Engineer: The target is holo-[acyl-carrier-protein] synthase from Christensenella: MIIGVGIDSLRIARMENAVKREAFLNRVFTENERRYLNGKKLAAQSAAGMFCAKEAVLKALSLGIIDAKLTDIEILHKTNGAPYAVLHGSLKMEASLHISITHTEETASAVAILEEEGQAK

The starting binder is a nanobody, numbered sequentially: QVQLVESGGGMVQPGGSLRLSCAASGFTFSEYELSWVRRAPGKGPEWVSSILGIRDFPLYADSVKGRFTISRDNAKNTLYLQMNSLKPEDTALYYCAKDKDGSPDDFDDWGQGTQVTVSS

This is the structural model for those sequences.
């Protein structure tokens, strides 16, 4: 049963300035996420997509940015490049979380769908 | 053109509080990163805090984390810095700055500053 949906969009240009800030990177991204971004020479576009995914997940959980530790929402990538989310710390739960990320030249967008299995009947 | 005017400085005892304000004009306020930078006697500029153009995401230098809170009121084009648990080391001239391109070292525009003095 779907118990939450979140969507978010961000102008990639806004992320260009933010990724220059070490304090921002440390607050938002895990070491694994930062390694991924460093390997993607277009860090702003990828960072914007991953940030949007974290925001979409928060919205699906009915939380805001001040209510959660963003490094507890980890956006990882499968070998085919498809993104997926892992929740840590106080955000861990017995639910399935599905995400998708897309970009244009100017905008990154993400969607998150939260499914709970505990009430499947 | 871009104009930034700081206010709210003063003299306080250690442990006290102050709220700084920065009135801004001449740019689309909510879309830009804004920063507080301070210059203590005999020292160069030190970044204190920023509020990003992304979701008003706040950033803090380690020296002020947990004591200072940055915010802005986009309806009033005003940036704030709430300073609590002030220490003598916080004594400085505090500037509001508009970021040129996201670099903390590369500010295009700043105000004249407001003096904060913390002494026992």
């Amino acid at each position: 049963m779907i118990i939450g949906v979140g969507i978010d969009s961000l102008r990639i240009a806004r992320m260009e300035n933010a990724v220059k800030r070490e304090a921002f990177l440390n607050r938002v991204f895990t070491e694994n996420e930062r390694r991924y971004l460093n390997g993607k020479k277009l860090a702003a576009q990828s960072a914007a997509g991953m940030f949007c995914a974290k925001e979409a997940v928060l919205k699906a959980l009915s939380l805001g940015i001040i209510d959660a530790k963003l490094t507890d929402i980890e956006i990882l990538h499968k070998t085919n490049g498809a993104p997926y989310a892992v929740l840590h710390g106080s955000l861990k739960m017995e639910a399935s979380l599905h995400i998708s990320i897309t970009h244009t030249e100017e905008t990154a967008s993400a969607v998150a769908i939260l499914e709970e299995e505990g009430q499947a009947k | 053109q871009v104009q930034l005017v700081e206010s709210g400085g003063g003299m306080v005892q250690p442990g006290g509080s102050l709220r700084l304000s920065c009135a801004a004009s001449g740019f689309t306020f909510s879309e830009y990163e804004l920063s507080w930078v301070r210059r203590a006697p005999g020292k160069g500029p030190e970044w204190v805090s920023s509020i990003l153009g992304i979701r008003d995401f706040p950033l803090y230098a380690d020296s002020v984390k947990g004591r200072f809170t940055i915010s802005r009121d986009n309806a009033k084009n005003t940036l704030y810095l709430q300073m609590n648990s002030l220490k003598p080391e916080d004594t400085a001239l505090y500037y509001c700055a508009k970021d040129k391109d996201g670099s903390p070292d590369d500010f295009d525009d700043w105000g004249q500053g407001t003096q904060v003095t913390v002494s026992s």

Analyst: All structures and effects on binding here are a model's predictions, not measurements.

Engineer: Binder S35, in CDR1, grazes target R21. Is the S35Y mutant a gain, a loss or neutral for binding?

Analyst: A predicted loss, so the start remains the baseline. The mutant cannot be placed reliably on the target; tyrosine may be too bulky here.

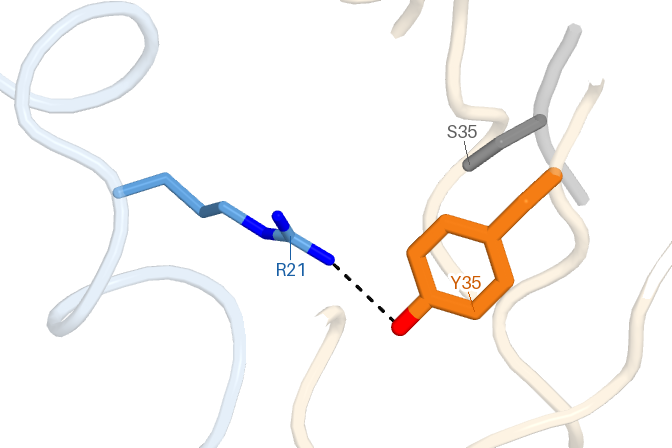
S35Y near target R21, with the old side chain gray, the new one orange and target residues blue. Only one of the repeated predictions is pictured each time, with dashes for its possible hydrogen bonds; some don't hold up in repeat predictions, and the text doesn't count them.

Engineer: Binder G53, in CDR2, brushes target R14. How would you categorise G53A?

Analyst: Affinity-enhancing in the prediction, and it becomes the baseline. The A53 backbone hydrogen-bonds to target R14, perhaps because alanine, less flexible than glycine, steadies the loop.

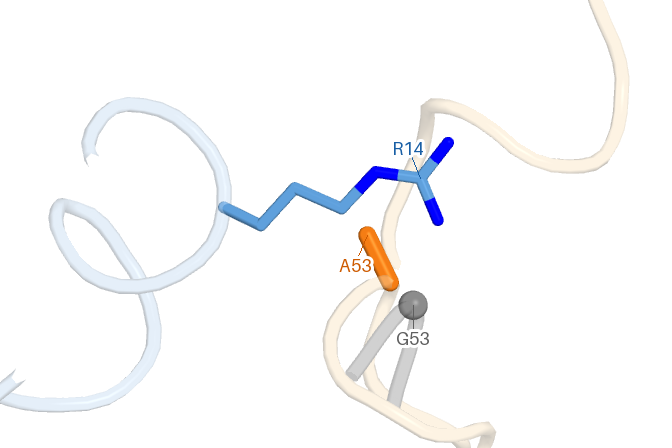
G53A beside target R14.

Engineer: In CDR2, S50 hydrogen-bonds to target R21, and L52 rests on target A18 and F24. I54 nestles among target L10, R14, M15, F24 and F51, while L59 lies against target R21, A23 and F24. Would S50A, L52D, I54L and L59K together bind better or worse than the baseline?

Analyst: Far worse, as modelled, with no dependable placement. Putting charges where two leucines cover target F24 is a plausible cause, as is losing the serine hydroxyl, but this mutant cannot separate them.

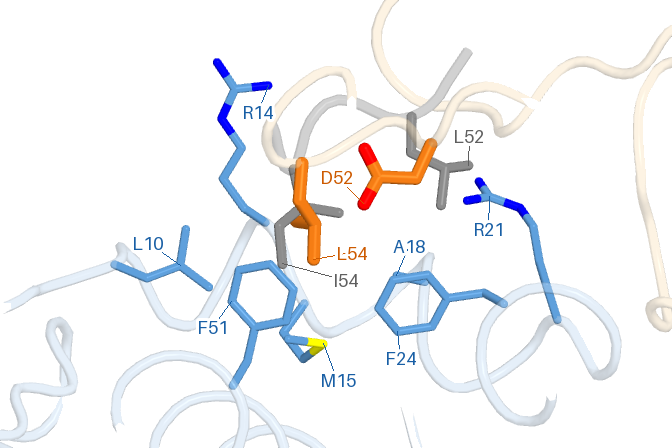
I54L and L52D among target L10, M15, A18, F24 and F51.

Engineer: Binder S30 skims target R14, and E31 forms a salt bridge with target R11. Binder R55 pairs with target D8, hydrogen-bonds to the target's S9 backbone and touches its F51. If we make S30P, E31D and R55S along with L52D, do we lose affinity?

Analyst: Yes, predicted affinity falls sharply, and the binding mode becomes uncertain. Serine cannot replace arginine's charge or reach, and aspartate again faces a nonpolar patch; either could contribute.

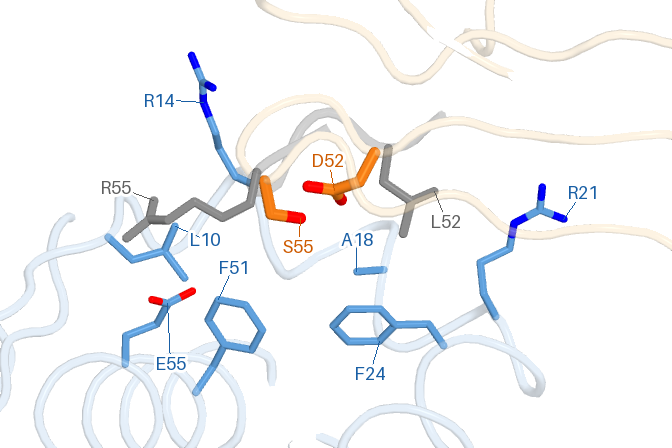
R55S and L52D laid onto the earlier pose, near target A18, F24, F51 and E55.

Engineer: The backbone of G102, in CDR3, hydrogen-bonds to target R21, while binder L52 and L59 share target F24. What's the verdict on L52H, L59I and G102E?

Analyst: Strongly unfavourable, with much weaker binding expected. No convincing complex emerges. Polar histidine and differently branched isoleucine may disturb the packing, and replacing glycine may reshape CDR3.

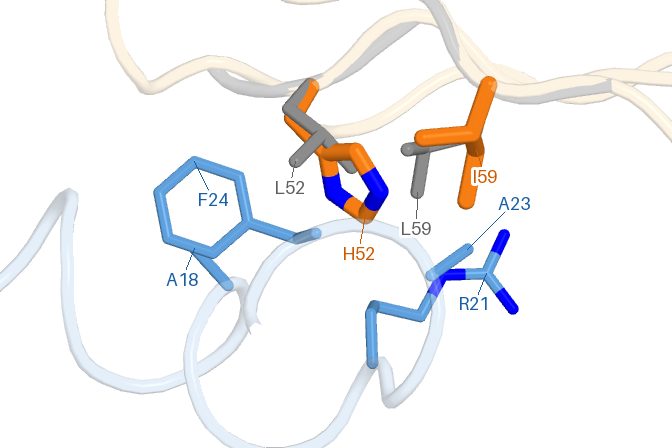
L59I and L52H laid onto the earlier pose, with target A18, R21, A23 and F24.

Engineer: Binder S30 still skims target R14, I54 occupies the patch around target M15, and G102 bonds to target R21. Would you keep or drop a mutant with S30W, I54N and G102W?

Analyst: Drop it; computed binding suffers badly. The model cannot settle on a placement. Asparagine probably suits that greasy patch poorly, though two large tryptophans could also crowd the interface.

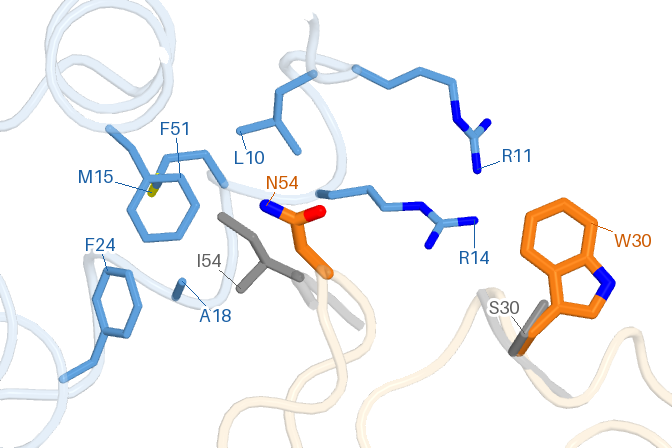
I54N and S30W laid onto the earlier pose, near target L10, R11, R14, M15 and F51.

Engineer: Take I54L alone, where isoleucine touches target L10, R14, M15, F24 and F51. Gain, loss or neutral?

Analyst: A predicted gain, and the new baseline. Leucine touches the same residues, while binder R55 loses contact with target F51, so the contacts don't explain the improvement. Leucine's shape may simply fit better. This also suggests that the earlier mutant containing I54L suffered from its other changes.

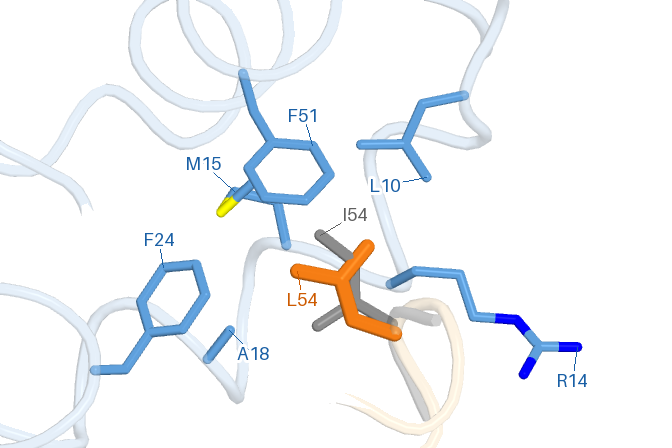
I54L among target L10, R14, M15, F24 and F51.

Engineer: Binder P58 lightly touches target R27. In CDR3, G102 grazes target N17 and K20, S103 grazes that same lysine, and P104 leans on target R21. Which category fits P58L, G102K, S103T and P104G?

Analyst: Affinity-reducing, by prediction, so the baseline stands. The L58 backbone hydrogen-bonds to target R27, but none of the new CDR3 residues holds a lasting contact. Losing proline may loosen the loop, and lysine may be unwelcome near the target's positive K20 and R21.

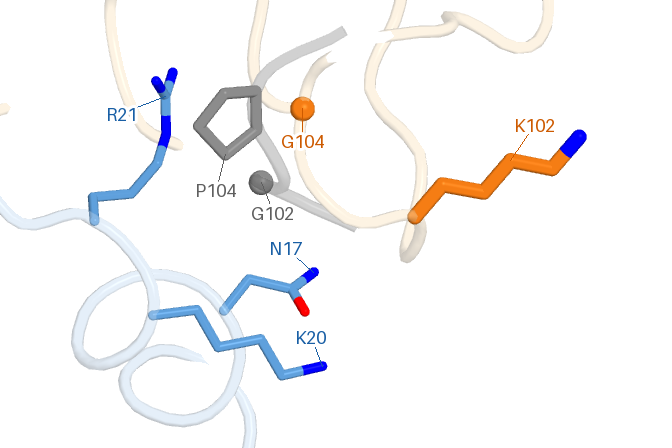
P104G and G102K near target N17, K20 and R21.

Engineer: Binder E33, in CDR1, forms a salt bridge with target R21, and L54 and L59 both contact the surface around target F24. Would E33Q, L54V and L59W bind better or worse?

Analyst: Much worse than the baseline in the model, with no trustworthy pose. Glutamine removes a charge, valine may underfill its site and tryptophan may overfill its own. No single change can be blamed.

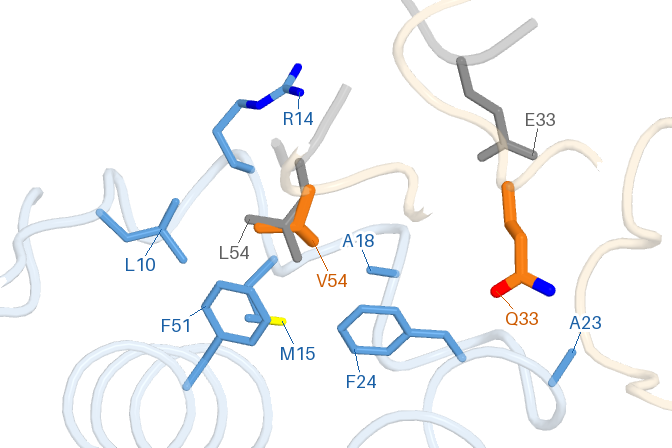
L54V and E33Q, with target L10, R14, M15, F24 and F51.

Engineer: Binder E33 has that salt bridge, K100 and D101 in CDR3 make no stable contact, and G102 grazes target N17 and K20. Do we lose affinity with E33D, K100L, D101G and G102D?

Analyst: No, we are predicted to gain it, and all four join the baseline. D33 keeps the bridge to target R21, which also hydrogen-bonds to the L100 backbone and brushes G101, though it loses binder P104. D102 lies against that arginine, forms a salt bridge with it and hydrogen-bonds to the backbone of target E22. Surrounding the positive side chain with acidic and backbone partners probably helps, but the credit belongs to the set.

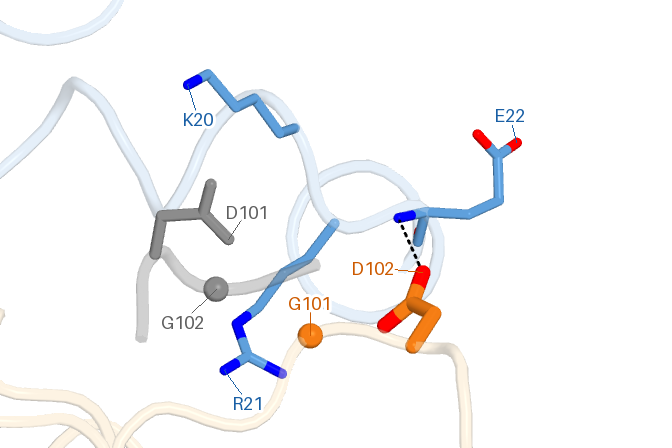
G102D and D101G near target K20, R21 and E22, with the old binder laid onto the new pose.

Engineer: Binder Y32, in CDR1, has no persistent target contact. What's the verdict on Y32A?

Analyst: Neutral. Predicted binding is about the same, so the baseline keeps tyrosine. Alanine doesn't engage the target either, which suggests the ring is dispensable.

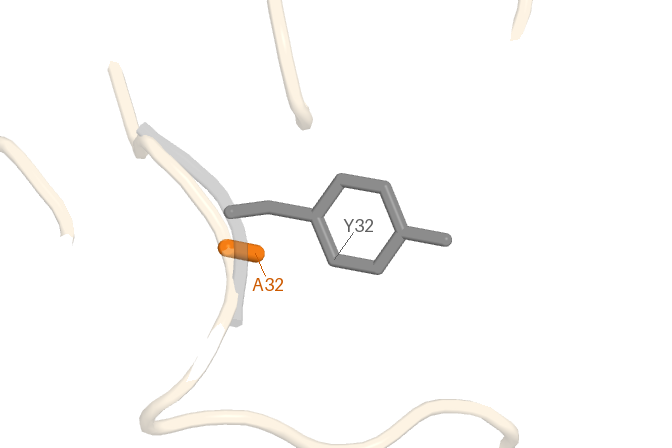
Y32A, with no target residue close enough to draw.

Engineer: Binder R55 now pairs with target D8 and E55 and bonds to the target's S9 backbone. G101 brushes target R21, and D102 holds target R21 and E22. Keep or drop R55G, G101A and D102N?

Analyst: Drop it; binding is expected to suffer greatly, and the mutant finds no reliable position. Removing charges from two separate salt-bridge sites is the likely cause, although alanine could also strain CDR3.

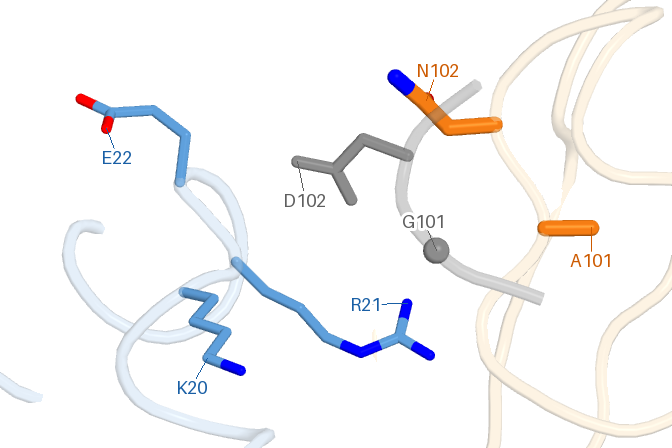
D102N and G101A laid onto the earlier pose, beside target K20, R21 and E22.

Engineer: Binder Y32, S103 and D105 all lack steady contact with the target. How would you label Y32A, S103N and D105E together: gain, loss or neutral?

Analyst: A computed gain, carried forward as the baseline. The new residues make no lasting contacts either, and binder D33 loses its salt bridge with target R21, so the contacts offer no explanation. Since Y32A alone is neutral, the CDR3 changes or the combination may act indirectly.

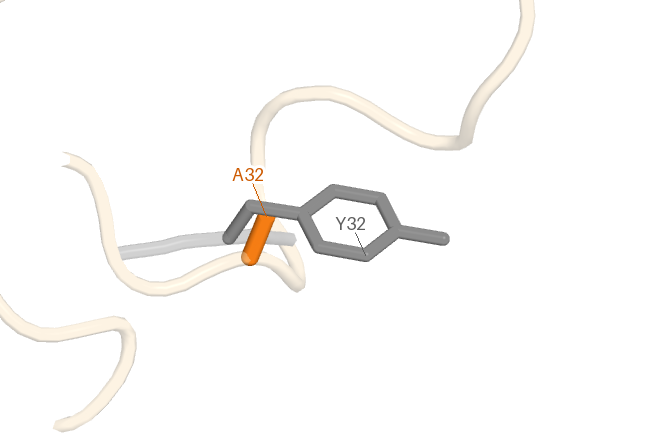
The Y32A site, with no target residue near enough to show.

Engineer: Binder L52 rests on target A18 and F24. Does L52V enhance affinity, reduce it or leave it alone?

Analyst: It greatly reduces predicted affinity, so leucine stays. Valine only grazes target A18 and R21 and no longer covers target F24, while binder L54 loses target F51. Being hydrophobic is apparently not enough: this position seems to need leucine's reach and shape too. That fits the poor showing of the mutants with aspartate or histidine here.

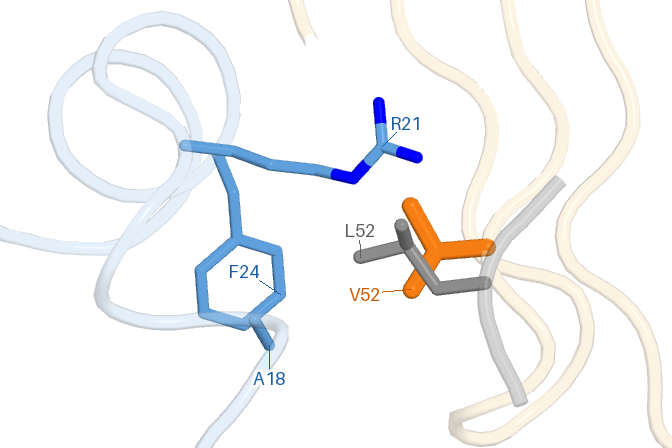
L52V beside target A18, R21 and F24.

Engineer: Binder F57, in CDR2, sits against target F24, R27, V28, F51 and L70; F107 and D108 in CDR3 have no regular target partner. Would F57L, F107Y and D108T bind better or worse?

Analyst: Worse, the model predicts, so the baseline holds. L57 keeps target F24 and R27 and picks up I65, but loses V28, F51 and L70. Binder Y107 and T108 remain unengaged. Elsewhere, target R21 regains binder D33 and contacts L52 instead of L59, and binder R55 returns to target F51. Binder L52 loses target A18, and L54 loses target R14. The smaller side chain at 57 may let the interface shift, though that change isn't isolated.

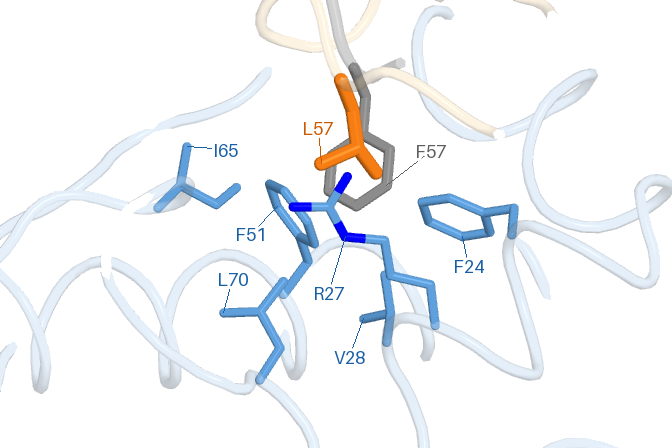
F57L among target F24, R27, V28, F51, I65 and L70.

Engineer: Which design is best overall?

Analyst: The one carrying Y32A, E33D, G53A, I54L, K100L, D101G, G102D, S103N and D105E. Its interface is confidently modelled, and it is predicted to bind far better than the start: QVQLVESGGGMVQPGGSLRLSCAASGFTFSEADLSWVRRAPGKGPEWVSSILALRDFPLYADSVKGRFTISRDNAKNTLYLQMNSLKPEDTALYYCAKDLGDNPEDFDDWGQGTQVTVSS

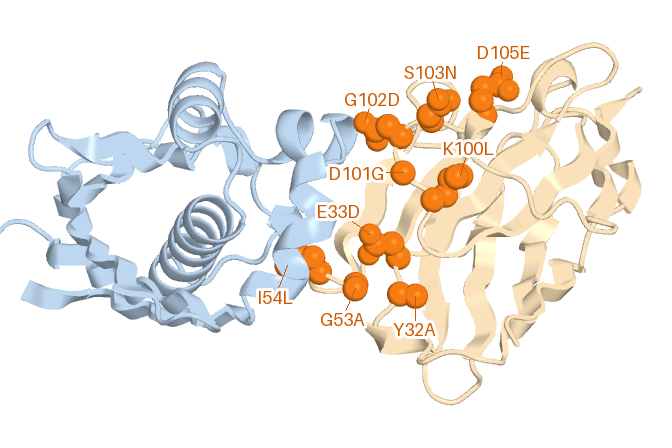
The whole final complex, with the target pale blue, the binder pale orange and side chains that differ from the start as orange spheres.

Engineer: What does this target want from a binder?

Analyst: The predictions favour a hydrophobic CDR2 around target F24, with leucines at 52, 54 and 59 and phenylalanine at 57. Single changes support L52 over valine, L54 over isoleucine and A53 over glycine; the evidence for F57 and L59 comes from combined changes.

Around that core, they favour complementary charges: binder R55 facing target D8, and binder D102 facing target R21, which also hydrogen-bonds to binder S50 and the L100 backbone. The salt bridge from binder position 33 appears dispensable in the best design. The backbones of binder S30 and A53 hold target R14, and that of P58 holds target R27.

They disfavour valine at binder position 52 and tyrosine at 35. Less directly, they argue against polar or charged residues in the hydrophobic core, shrinking F57, and stripping the charges from R55 and D102.